Engineer: Which surface of beta-1,4-galactosyltransferase does this nanobody cover?

The target sequence: MILLSIGNHTQQFDRLLTKMDNLVADGKIKDVIAVIGNSPYEPKNYKWYRFVDYKKYTELEKKSSVVVVHAGVGSIMSALELGKPVVVVPRQAKFNEHIDDHQVYTAKELEKQGKVIAVYDISDLADAIKMAEKFKPKGMKDKSTVLDIIKSKLDEWS

The starting binder: QVQLQESGGGLVQAGGSLRLSCAASGRTFSTYTMGWFRQAPGKEREFVATVLPNIAPAVYADFVKGRFTLSRDNAKNMVYLQMNSLKPEDTAVYYCGAKEGYSVSKNPKYYDYWGQGTQVTVSS

The two are predicted to dock like this:
């Protein structure tokens, strides 16, 4: 099962939701469950919730073989703590998905550390999910390093 | 700094095979995504194949259709492209590209380091 989560931002992330919908319709991926927050697009080919509580979200994460998330710190760390392969699609300001590009810098840093597989062009999403099924992220024994990287990037932006 | 050098190009008849090599120097590539791209005269550089830093399946352009195989030897800092069943439309300069990190990138703009290329010419 693939868990898709786009956070609860007020801005849409329909670029990711529609691409995932098309990939399921085309038979490129299967068994997708999504938490779509405030995004207006309602997927047609996979199950979705707008919001779930922490307990339900953790249940979905534990059942997943791959987690596809926006580059929100909480969403990434939650999946990494469970040792799940993570595909990160950062929200980008040019697509009106976020007020700035800080998620892009978060994704770039974490992919360099081998913690996630990052996707910047949405056309690469299917291949990234396929690679993630065979990806073993570097262990969470060093989670203080991941937090330090994220905190350092946030300080640079403040 | 990373330096890349392609080799193994040449002239071959249609249906033939070539093996391209990409040698890296200056640093280890254990944390680099490696890719092969090609450019025919008057065309943009186009994606051929890429592989993430660890042992993972390579990703291929649709036109490859099982004819090419990318392999990677991190101990030797080498990437290979085995090209079988070559067609005249495979004629191009082939480039090796590298970027640090784990992203599936088919667009050449995401690669930071490039070799000088090796010419592959497939005669009909």
């Amino acid at each position: 099962m693939i868990l898709l989560s786009i956070g609860n931002h007020t801005q849409q992330f329909d670029r990711l939701l529609t691409k995932m919908d098309n990939l399921v319709a085309d038979g490129k991926i299967k068994d997708v469950i999504a938490v779509i927050g405030n995004s207006p697009y309602e997927p047609k080919n996979y199950k979705w919730y707008r919001f779930v509580d922490y307990k339900k979200y953790t249940e979905l994460e534990k059942k997943s073989s791959v987690v596809v998330v926006h580059a929100g710190v909480g969403s990434i760390m939650s999946a990494l703590e469970l040792g799940k392969p993570v595909v990160v699609v950062p929200r980008q300001a040019k697509f009106n998905e976020h007020i700035d590009d800080h998620q892009v810098y978060t994704a770039k840093e974490l992919e360099k550390q081998g913690k996630v597989i990052a996707v910047y062009d949405i056309s690469d999403l299917a291949d990234a999910i396929k690679m993630a099924e065979k990806f073993k992220p570097k262990g969470m024994k060093d989670k203080s390093t991941v937090l330090d990287i994220i905190k350092s990037k946030l300080d640079e932006w403040s | 700094q990373v330096q890349l050098q392609e080799s193994g190009g040449g002239l071959v008849q249609a249906g033939g095979s070539l093996r391209l090599s990409c040698a890296a120097s200056g640093r280890t590539f254990s944390t680099y995504t490696m890719g092969w791209f090609r450019q025919a005269p008057g065309k943009e550089r186009e994606f051929v194949a890429t592989v993430l830093p660890n042992i993972a399946p390579a990703v291929y352009a649709d036109f490859v259709k099982g004819r090419f195989t990318l392999s990677r030897d991190n101990a030797k800092n080498m990437v290979y492209l085995q090209m079988n069943s070559l067609k005249p439309e495979d004629t191009a300069v082939y480039y090796c590209g590298a970027k640090e990190g784990y992203s599936v990138s088919k667009n050449p703009k995401y690669y930071d380091y490039w070799g000088q290329g090796t010419q592959v010419t497939v005669s009909s």

Analyst: It covers a short strand and the neighboring helices and loops, a patch with hydrophobic side chains bordered by charged ones. The binder reaches it through CDR2 and CDR3. Every structure and outcome here reflects how a prediction model sees the interface, rather than a laboratory measurement. Numbering runs sequentially along each chain, without an antibody scheme.

Engineer: With the starting binder as our working design, what does S103->E in CDR3 do?

Analyst: It is computed to be strongly unfavorable. Serine rests against the target's A118, and its backbone hydrogen-bonds to the target's E111. With glutamate, the binder has no reliable placement, possibly because the new charge repels E111.

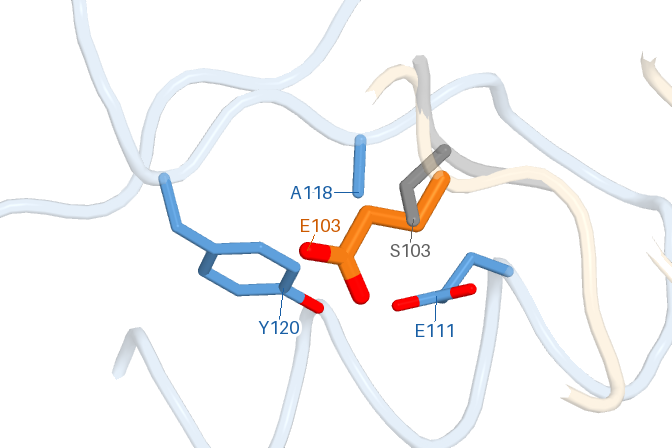
S103->E near target E111, A118 and Y120, with the old side chain gray, the new one orange and target residues blue. Dashes in these pictures mark polar contacts in a single prediction; some don't hold up in repeat predictions, and the text doesn't count them.

Engineer: And K99->S, also in CDR3?

Analyst: That too is computed to be highly unfavorable. Lysine forms a salt bridge with the target's E111. Serine is short and uncharged, so it cannot replace that pairing, which may be why the predicted complex becomes uncertain.

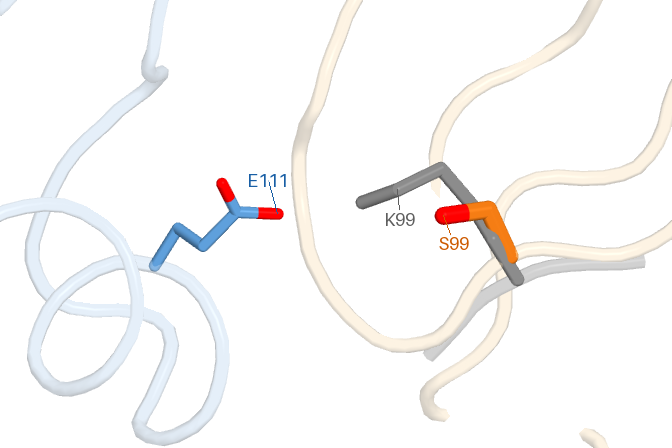
K99->S beside target E111.

Engineer: What about Y102->M together with S103->R in that loop?

Analyst: The pair is computed to be very unfavorable. Tyrosine lies against the target's G114, I117 and F135, with backbone-to-backbone hydrogen bonds to E111 and A118. Methionine keeps these but loses a further backbone bond to E111. Arginine trades serine's contacts for the target's Y120, and the binder's K99 loses its salt bridge. Neither mutation can be blamed alone.

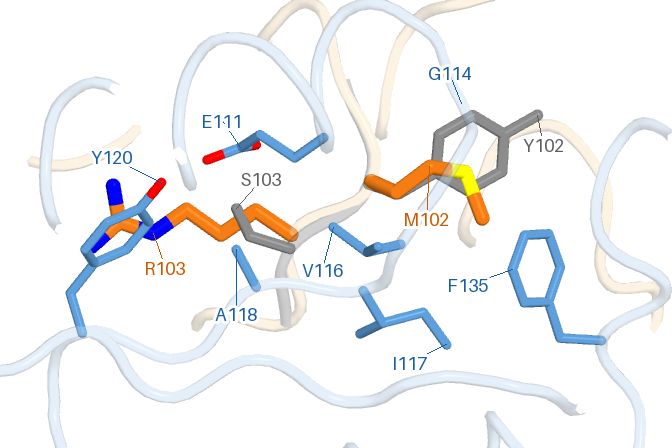
Y102->M and S103->R with target E111, I117, A118, Y120 and F135.

Engineer: How does Y102->D fare?

Analyst: It is computed to be strongly unfavorable. Tyrosine's packing gives way to a complex too uncertain to interpret. A small charged group is probably a poor substitute for a ring against the target's hydrophobic I117 and F135.

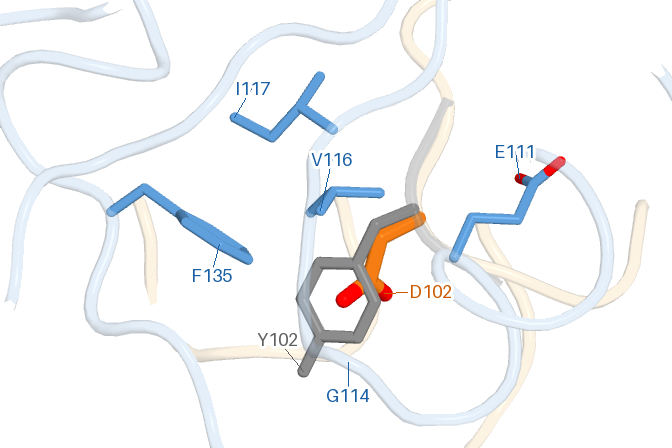
Y102->D among target E111, G114, I117 and F135.

Engineer: Over in CDR2, what comes of P57->N?

Analyst: The computed effect is neutral, so the working design stays as it is. Asparagine touches the target's M131 and K134 just as proline does, suggesting that the proline ring is dispensable.

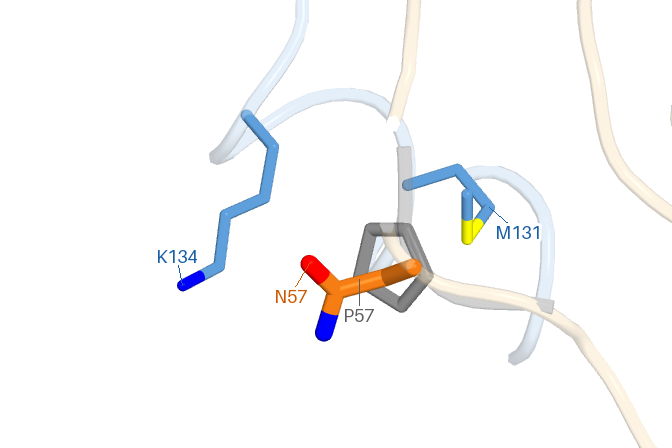
P57->N beside target M131 and K134.

Engineer: What does Y102->K do?

Analyst: This mutation is computed to be unfavorable. Lysine retains the backbone pairing and the packing against the target's I117 and F135, but loses G114 and the additional bond to E111. Its long carbon chain may partly stand in for the ring.

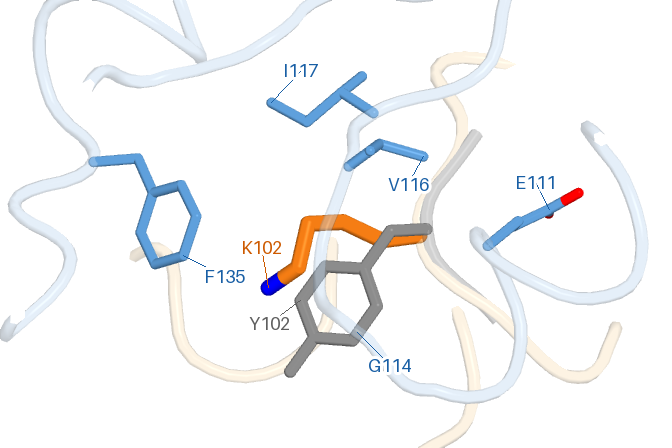
Y102->K with target E111, G114, I117 and F135.

Engineer: And I55->M with P57->D, both in CDR2?

Analyst: Together they are computed to be favorable, and both enter the working design. Isoleucine has no consistent target contact, whereas methionine reaches the target's M131 and K134. Aspartate keeps proline's contacts and adds a salt bridge to K134. Flexible hydrophobic packing and charge pairing could each help, but their contributions are not separated.

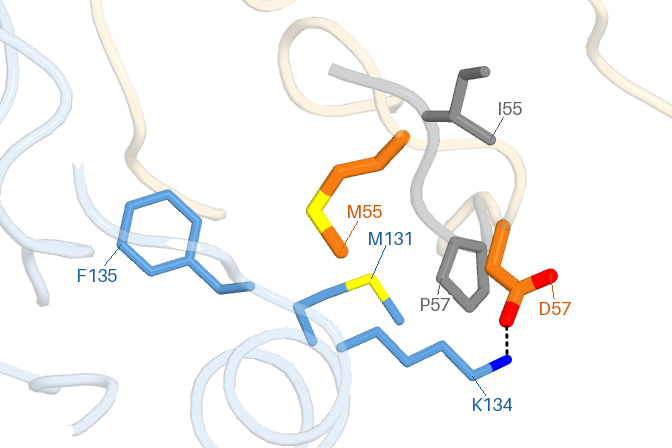
I55->M and P57->D near target M131, K134 and F135.

Engineer: What happens with G101->N and S105->L in CDR3?

Analyst: That design is computed to be very unfavorable. Beforehand, glycine only grazes the target's E111 and K112, and serine brushes its D124. Afterward, the prediction settles on no dependable arrangement. The loop may need glycine's flexibility or lack room for larger residues, though either mutation could be responsible.

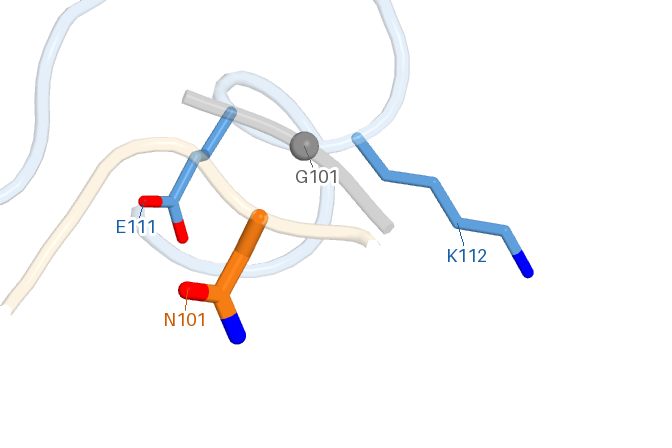
G101->N beside target E111 and K112.

Engineer: How about Y102->I?

Analyst: Isoleucine is computed to be strongly unfavorable. It still touches the target's G114, I117 and F135, but the backbone hydrogen bonds disappear, and the binder's L52 loses contact with I117. Branching close to the backbone may disturb the loop's alignment. Hydrophobicity alone seems insufficient here.

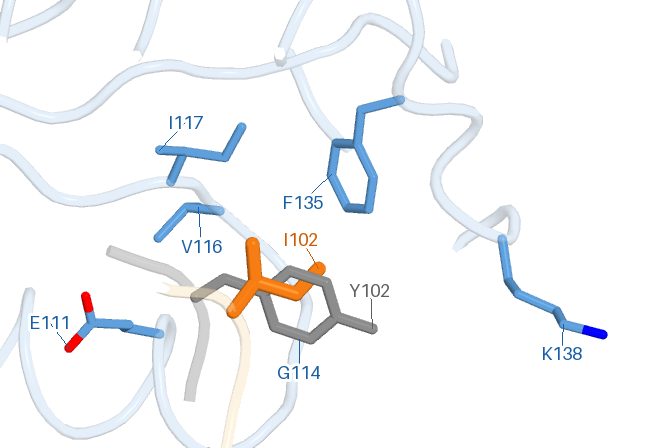
Y102->I among target E111, G114, I117 and F135.

Engineer: What is the result of S103->A?

Analyst: It is computed to be neutral, and the working design keeps serine. Alanine preserves contact with the target's A118 and adds Y120. The binder's V104 gains a backbone hydrogen bond to A118 but loses contact with the target's D127. Small size may matter more than the hydroxyl.

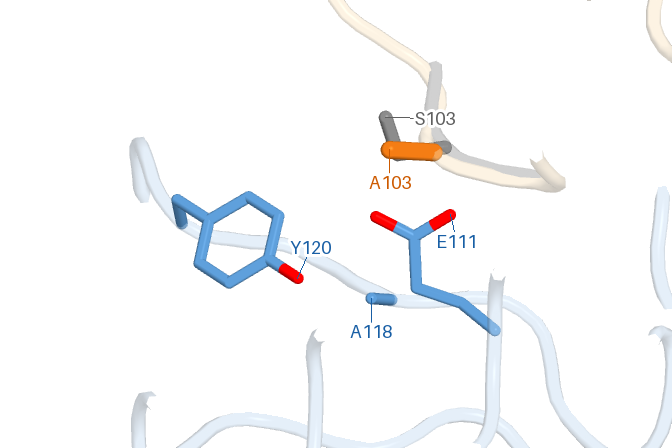
S103->A with target E111, A118 and Y120.

Engineer: And K99->R?

Analyst: Arginine is computed to be favorable and joins the working design. The salt bridge to the target's E111 persists, while the binder's S103 switches from packing against the target's A118 to hydrogen-bonding with its backbone. Arginine's broad charged group may meet E111 with better geometry.

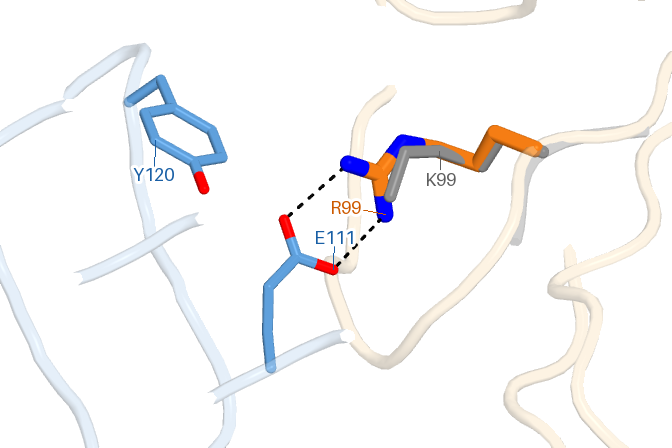
K99->R near target E111 and Y120.

Engineer: What does V104->H in CDR3 give?

Analyst: A design computed to be unfavorable. Valine sits against the target's D127 and A128. Histidine leaves A128, touches D124 and M131, and hydrogen-bonds to D127. The binder's S105 and K106 gain hydrogen bonds, while its D57 loses M131. These contacts do not readily explain the decline.

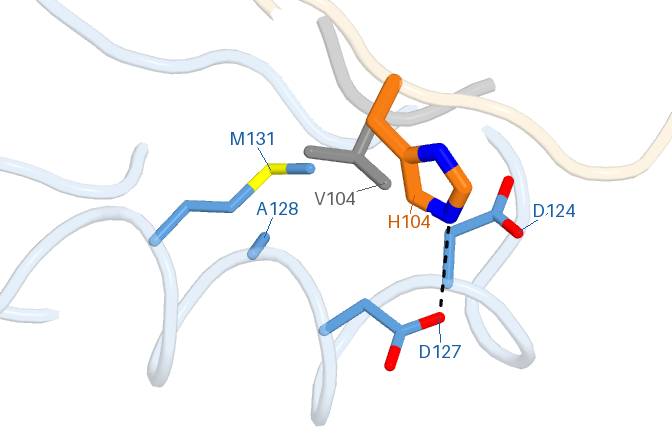
V104->H among target D124, D127, A128 and M131.

Engineer: How does G101->K turn out?

Analyst: It is computed to be highly unfavorable. Glycine's glancing contact with the target's E111 and K112 gives way to an unresolved binding position. As with the design containing asparagine here, crowding or lost backbone freedom is a plausible cause.

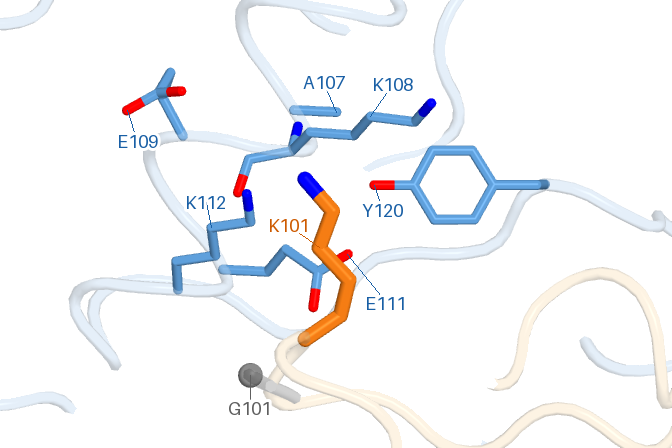
G101->K laid onto the earlier design's pose, near target K108, E111, K112 and Y120.

Engineer: What about R99->N?

Analyst: This change is computed to be strongly unfavorable. Arginine's salt bridge to the target's E111 vanishes, and asparagine finds no lasting contact. Together with the serine result, that suggests this position needs a long, positive side chain.

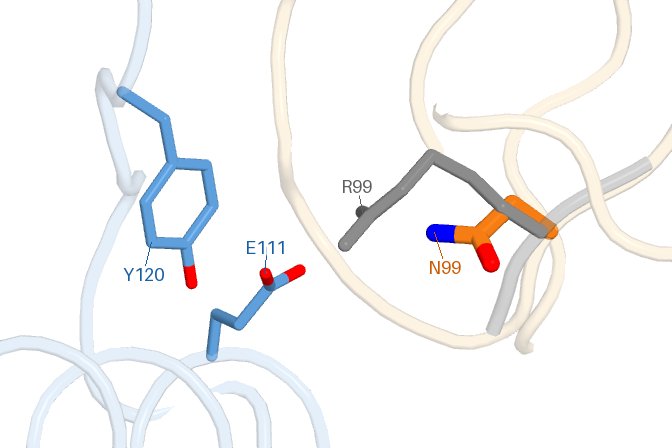
R99->N near target E111 and Y120.

Engineer: And M55->E combined with D57->E?

Analyst: The combination is computed to be unfavorable. In the working design, methionine lies against the target's M131, K134 and F135, and glutamate gives all of that up. The binder's E57 keeps the salt bridge to K134 but loses M131. Reduced hydrophobic packing is a likely cause, and both mutations may contribute.

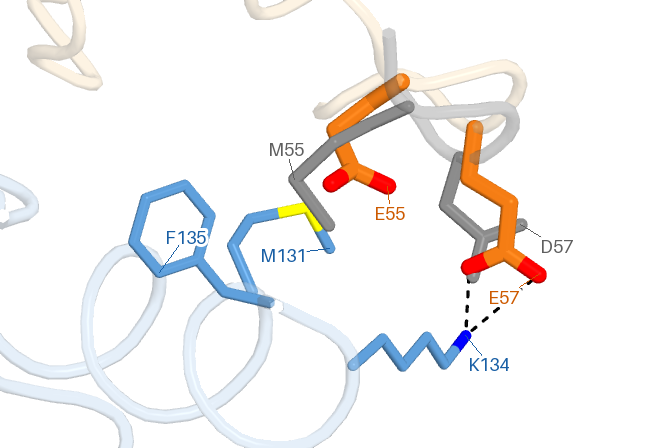
M55->E and D57->E with target M131, K134 and F135.

Engineer: What does K106->R in CDR3 do?

Analyst: It is computed to be favorable, so the working design takes it up. Lysine touches the target's D124 and forms a salt bridge with D127. Arginine keeps that bridge, and its backbone hydrogen-bonds to D124. The binder's S105 also bonds to D124 and its S103 reaches the target's Y120, although its D57 loses M131. The loop may sit better against these acidic residues.

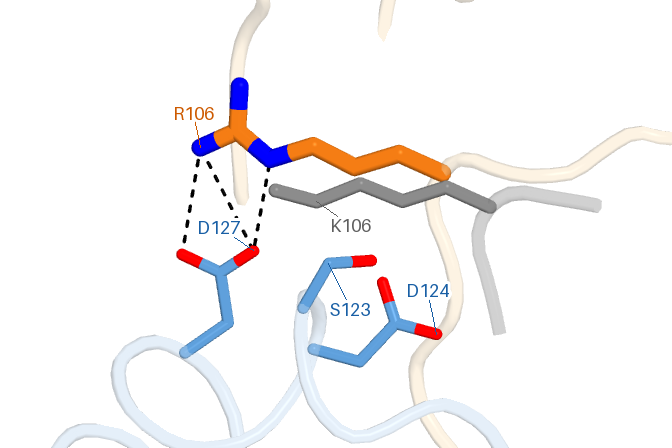
K106->R beside target S123, D124 and D127.

Engineer: Which design is best overall?

Analyst: The one carrying I55->M, P57->D, K99->R and K106->R. It is computed to be far more favorable than the starting binder, with a confidently predicted interface.

Its sequence: QVQLQESGGGLVQAGGSLRLSCAASGRTFSTYTMGWFRQAPGKEREFVATVLPNMADAVYADFVKGRFTLSRDNAKNMVYLQMNSLKPEDTAVYYCGAREGYSVSRNPKYYDYWGQGTQVTVSS

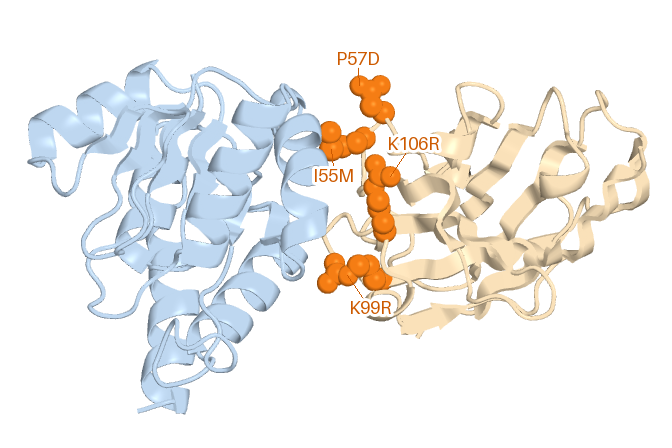
The final complex, with the target pale blue, the binder pale orange and side chains that differ from the start as orange spheres.

Engineer: So what does this target want from a binder?

Analyst: The predictions favor hydrophobic packing and backbone pairing, flanked by complementary charges. At binder position 102, tyrosine does best among the residues tried, covering the target's I117 and F135 while its backbone pairs with E111 and A118. Arginine is preferred at binder positions 99 and 106, facing the target's E111 and D127. In CDR2, methionine at 55 and aspartate at 57 are favored as a pair, against the target's M131, K134 and F135.

They also favor compact residues within CDR3: glycine at 101, serine or alanine at 103, and valine over histidine at 104. They argue against removing the positive charge at 99, replacing the ring at 102 with a charged or branched aliphatic side chain, and placing glutamate at 103 or at 55 and 57 together.